# Substitutions in a nanobody against a DUF4183 protein

The target is a DUF4183 domain-containing protein from Bacillales.

Target sequence: MGLKIIKPTYEMGSKVVTAPVVTRFFHQTLEEKQAGDTIKVDVSDFLDDTGETPDELPELNMSNSYFNVYINGMLQMEDNFAYTAGEAGIGNLLITLPEESHIASGTPIILEVINYEPVVE

Starting nanobody, numbered sequentially: QLQLVESGGGLVQAGGSMRLSCAASGSIINSVIGWHRQAPGKQRELVAAISPDATYYDDSVKGRFTISRDNTKNTVYLQMNSLKVEDTAVYYCARLVTRGYNEQYWGQGTQVTVSS

All structures and binding changes here are computed predictions, not laboratory measurements.

## T98L + R99I

This CDR3 mutant is predicted to bind far worse than its parent, the starting nanobody. The parent's Arg99 lies against target Phe67 and forms a salt bridge with target Glu78, while its Thr98 only grazes the surface. Losing the charge pair may matter, but the mutant cannot be placed reliably enough to tell.

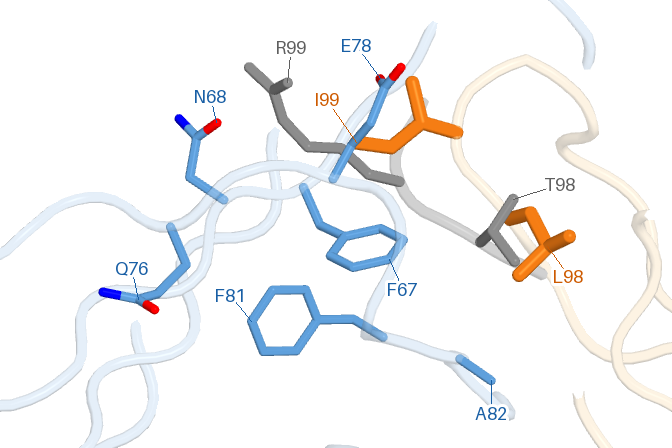
T98L + R99I near target Phe67 and Glu78, with old side chains gray, new ones orange and target residues blue. Each close-up shows one of several predicted models, with close polar atoms joined by dashes; a bond that most other predictions lack is treated as absent in the text.

## S51G + Y101F

Predicted affinity is essentially unchanged, so the parent stays. Neither CDR2 position 51 nor CDR3 position 101 makes a stable target contact before or after substitution, which may explain the tolerance.

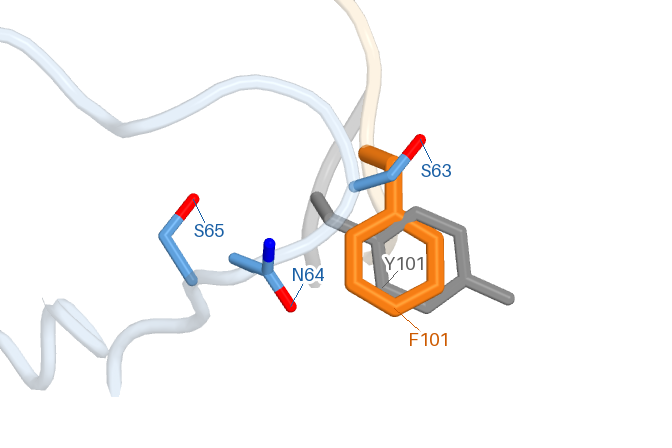
Y101F with target Ser63, Asn64 and Ser65.

## V97A

V97A brings a predicted gain and becomes the parent. In CDR3, Val97 touches target Leu60, Phe67 and Tyr83. Alanine keeps only the packing and backbone-to-backbone hydrogen bond with Tyr83. A smaller side chain may let the loop settle more comfortably against this target strand.

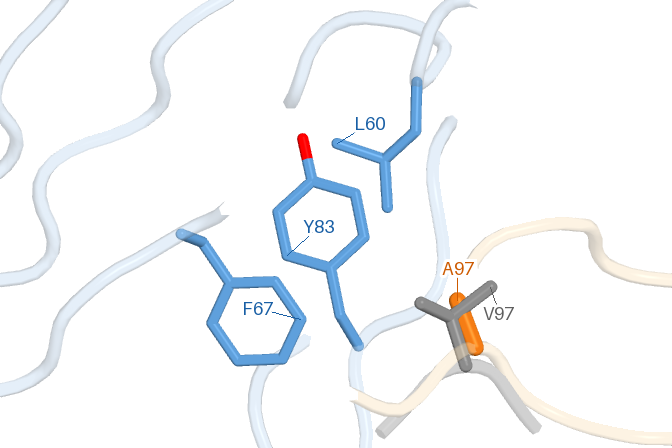
V97A with target Leu60, Phe67 and Tyr83.

## R99L

Predicted affinity decreases, and the substitution is dropped. In this parent, Arg99 only brushes target Phe67, Asn68 and Glu78. Leucine sits more closely against Phe67 and Glu78, so packing does not explain the loss, though it does remove a positive charge near an acidic residue.

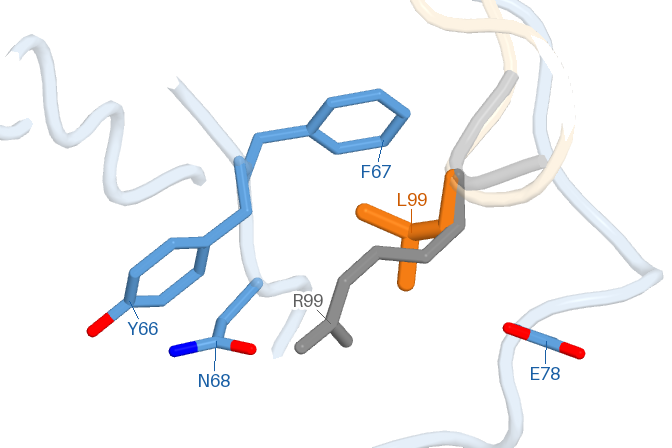
R99L with target Phe67, Asn68 and Glu78.

## S51N + N102D

This pair is expected to reduce affinity and is not kept. Binder Asn51 gains a hydrogen bond to target Thr96. Binder Asp102, like the asparagine before it, bonds to target Ser65, and it also reaches target Leu60, Met62 and Ser63. Placing a charge beside hydrophobic side chains may cost more than the new contacts return.

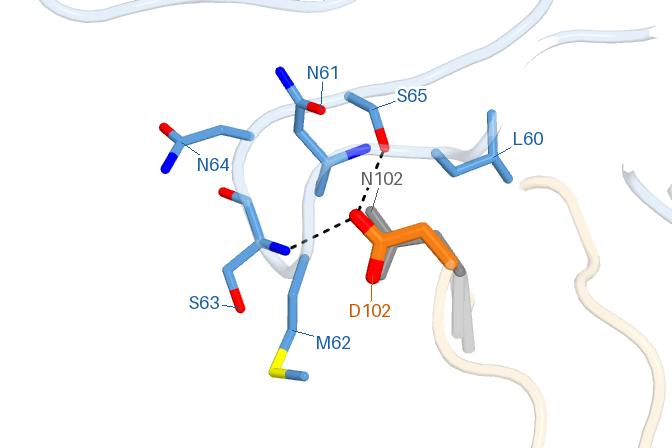
N102D with target Leu60, Met62, Ser63 and Ser65.

## V32M + L96I

The result is a predicted loss, leaving the parent in place. CDR1 position 32 and CDR3 position 96 both still rest on target Ala82. However, binder Thr55 loses its backbone hydrogen bond to target Thr38, and binder Tyr56 leaves target Lys40, suggesting that the new shapes shift CDR2.

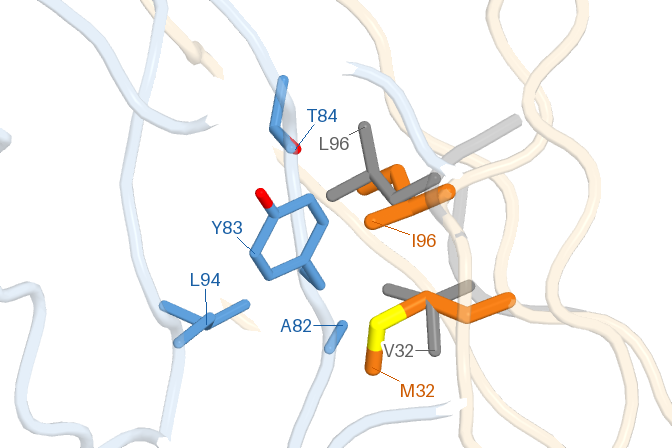
V32M + L96I with target Ala82 and Leu94.

## L96H + A97W

These substitutions are predicted to weaken binding greatly and are discarded. Binder His96 adds contact with target Leu94 and a hydrogen bond to target Thr84, while Trp97 reaches target Leu60 and Phe67. Elsewhere, binder Tyr56 leaves target Leu94 and binder Asn102 loses a bond to target Ser65. Crowding at position 97 would fit alanine's advantage over valine, although histidine may contribute.

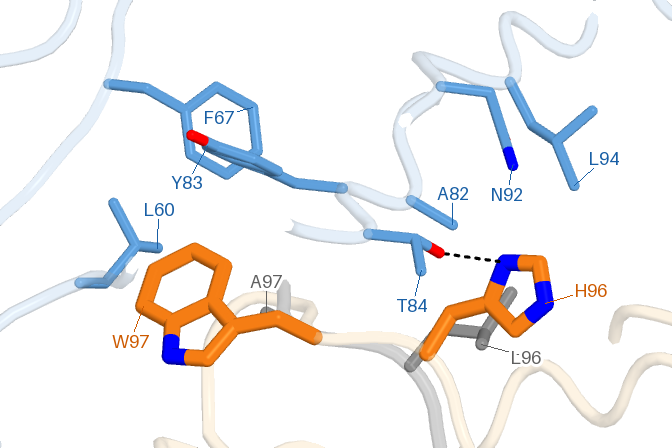
L96H + A97W with target Leu60, Phe67, Thr84 and Leu94.

## G100S + N102P

Predicted affinity increases, and both substitutions join V97A in the parent. Binder Gly100 has no lasting contact, whereas serine hydrogen-bonds to target Asp79 through both backbone and side chain. Binder Pro102 gives up asparagine's bonds to target Ser65 and just grazes target Leu60. A hydroxyl suits a carboxylate, and proline may stiffen CDR3, but their contributions cannot be separated.

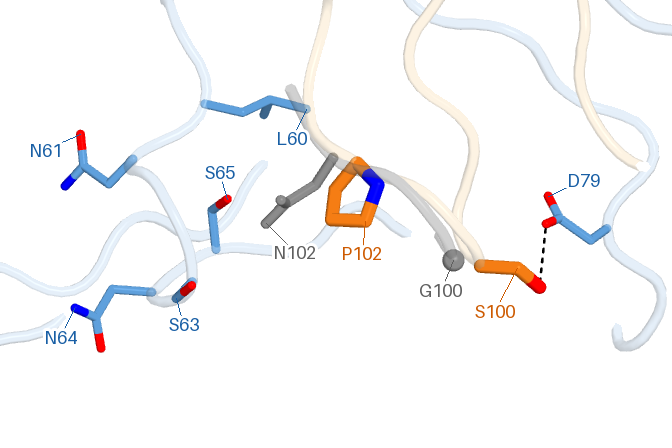
G100S + N102P with target Leu60, Ser65 and Asp79.

## R99L with Ser100 and Pro102

This time R99L is predicted to bind about as well as the parent, which is retained. Binder Arg99 now lies against target Phe67, Asp79 and Phe81, with its backbone bonded to Asp79. Leucine preserves all of this, losing arginine's bonds to the backbone of target Phe67 and Gln76. In this loop, packing and backbone position appear to matter more than charge.

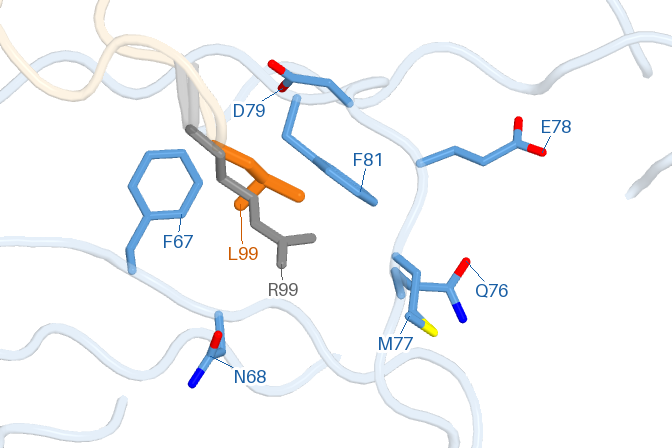
R99L with target Phe67, Gln76, Asp79 and Phe81.

## T55H + T98F

A large predicted loss rules this mutant out. Binder His55 keeps threonine's backbone bond to target Thr38. Binder Phe98 presses on target Phe81 and Ala82, which threonine only skims, while neighboring Arg99 loses its packing on target Phe67 and its backbone bond to target Asp79. The ring may displace the loop.

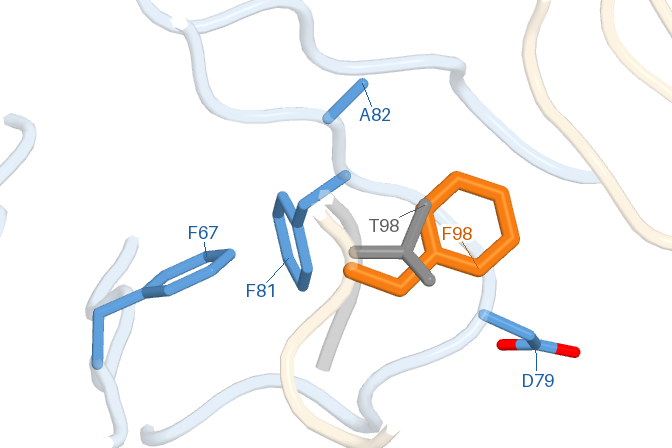
T98F with target Asp79, Phe81 and Ala82.

## L96K + R99G

Predicted affinity falls sharply, so the parent stands. Binder Lys96 keeps leucine's contact with target Ala82 and adds target Leu94 and Thr84. Gly99, however, loses arginine's hydrogen bonds and its packing on target Phe67, Asp79 and Phe81. Both the missing side chain and a charge in hydrophobic surroundings are plausible causes.

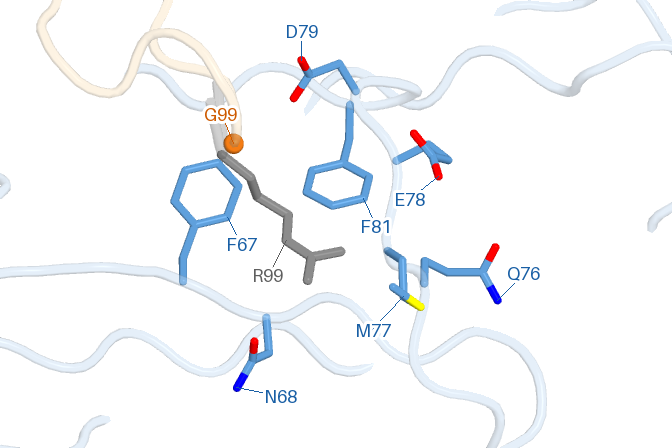
R99G with target Phe67, Asp79 and Phe81.

## Q104E + Y105F

This CDR3 pair is expected to enhance affinity and is carried forward. Binder Gln104 touches target Thr84 and bonds to the backbone of target Ala85, whereas glutamate hardly reaches either. Binder position 105 has no steady contact as either residue. In the nanobody framework, Gln43 replaces Arg44 against target Ile90. These contacts do not clearly explain the gain.

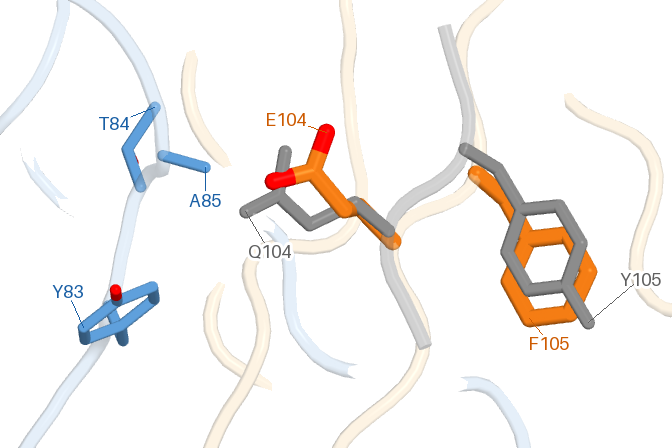
Q104E + Y105F with target Tyr83, Thr84 and Ala85.

## T98R + E104M

The mutant is predicted to bind much worse and is set aside. The parent's Thr98 bonds to target Asp79 and touches target Ala82. Arginine forms a salt bridge with Asp79, and binder Met104 settles on target Thr84, but binder Arg99 and Ser100 lose their backbone bonds to Asp79. The new charge pair seems a poor trade for that arrangement.

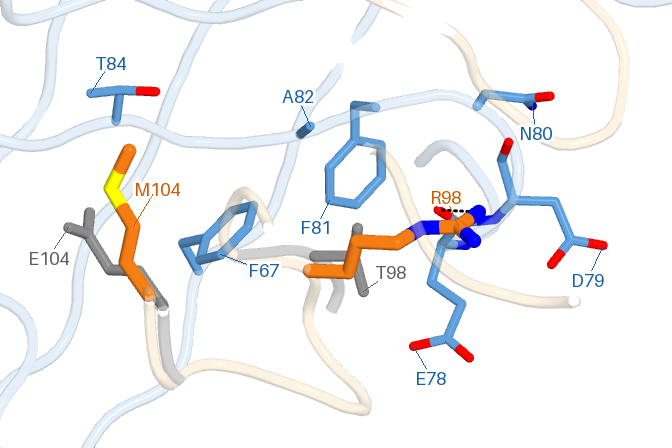
T98R + E104M with target Glu78, Asp79 and Thr84.

## D53R + L96F

Together these are predicted to weaken binding, and neither is kept. In CDR2, Arg53 turns a glancing contact with target Asn80 into a hydrogen bond. Binder Phe96 spreads beyond target Ala82 onto Thr84 and Leu94, while binder Tyr56 loses Leu94. The rings may compete for that surface.

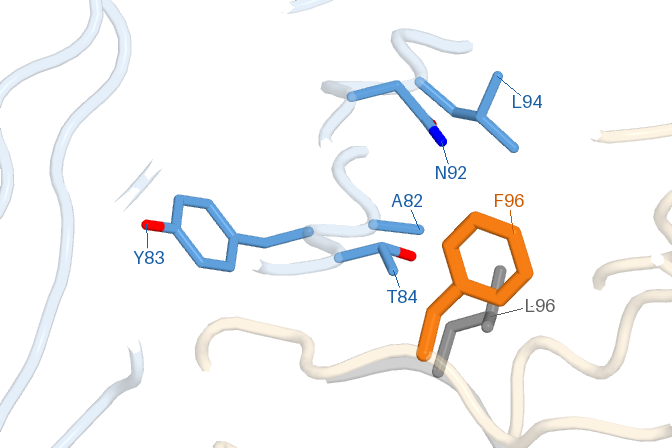
L96F with target Ala82, Thr84 and Leu94.

## T55Y + T98Y

Predicted affinity decreases steeply, and the parent remains. Binder position 55 again keeps its backbone bond to target Thr38. Binder Tyr98 loses threonine's bond to target Asp79, and the backbone bonds from Arg99 and Ser100 to that residue go too. This again suggests too little room at position 98.

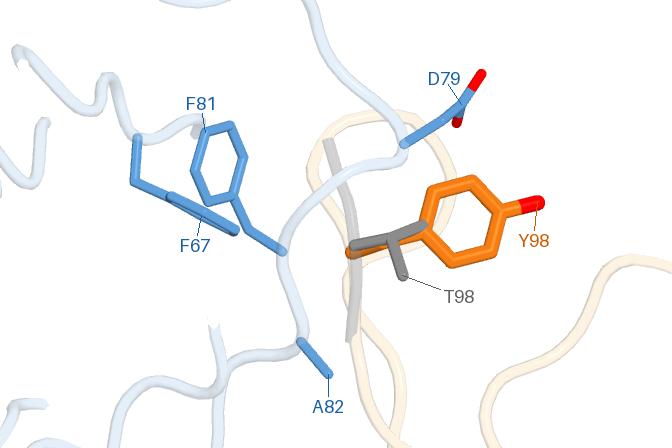
T98Y with target Phe67, Asp79 and Phe81.

## Y56F + P102A

This mutant shows a predicted loss and is dropped. Binder Phe56 covers target Thr38, Lys40 and Leu94 as tyrosine does, and binder Ala102, like proline, makes only faint contact. The contacts offer little explanation, though the hydroxyl or proline's rigidity could matter.

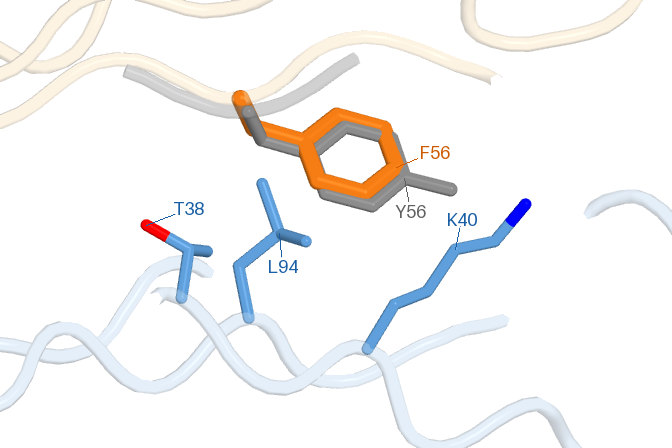
Y56F with target Thr38, Lys40 and Leu94.

## L96V

L96V alone is expected to reduce affinity, so leucine stays. Valine still touches target Ala82, but binder Gln43 loses its hydrogen bond to the backbone of target Ala88. Leucine's particular shape may help seat the nanobody.

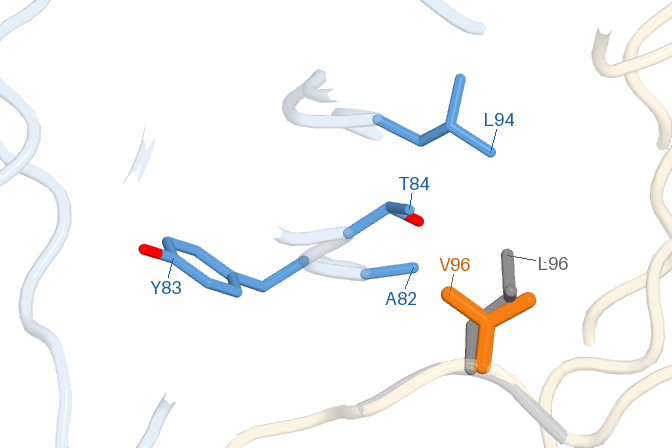
L96V with target Ala82, Thr84 and Leu94.

## V97A + G100S + N102P + Q104E + Y105F

The best design carries these substitutions and is predicted to bind far better than the starting nanobody, with moderate confidence in its modelled interface.

Final sequence: QLQLVESGGGLVQAGGSMRLSCAASGSIINSVIGWHRQAPGKQRELVAAISPDATYYDDSVKGRFTISRDNTKNTVYLQMNSLKVEDTAVYYCARLATRSYPEEFWGQGTQVTVSS

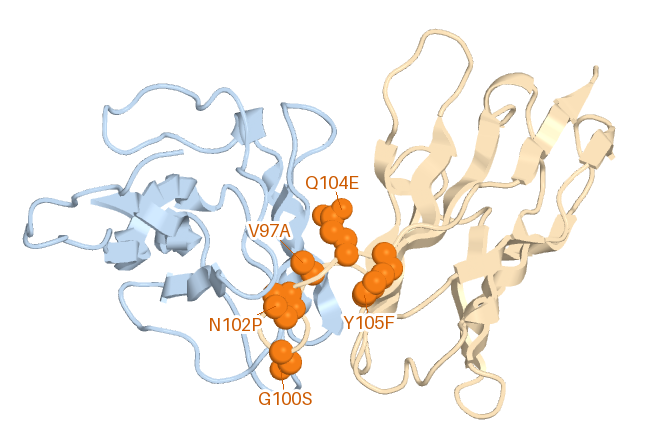
The final complex, with the target pale blue, the nanobody pale orange and the substituted side chains as orange spheres.

## What this target wants from a binder

The predictions favor a CDR3 that fits closely along target residues 79 to 83. A small Ala97 pairs its backbone with target Tyr83, while Thr98, the Arg99 backbone and Ser100 hydrogen-bond to target Asp79. Binder position 99 appears to need a side chain that covers target Phe67 and Phe81. Arginine serves, and leucine matches it only with Ser100 and Pro102 present. Ser100 with Pro102, and Glu104 with Phe105, are supported as pairs.

Around this core, the models favor hydrophobic contact from binder Val32 and Leu96 to target Ala82, and from framework Leu46 to target Leu94. The binder's aromatic Tyr56 covers target Thr38, Lys40 and Leu94, its Thr55 backbone bonds to Thr38, and its polar Gln43 meets the target loop at Ala88 and Ile90.

The predictions argue against bulk at binder positions 97 and 98, glycine at 99 and replacing Leu96, though most of that evidence comes from paired substitutions. Added contacts tend not to help when existing ones are lost, especially the backbone hydrogen bonds to target Asp79.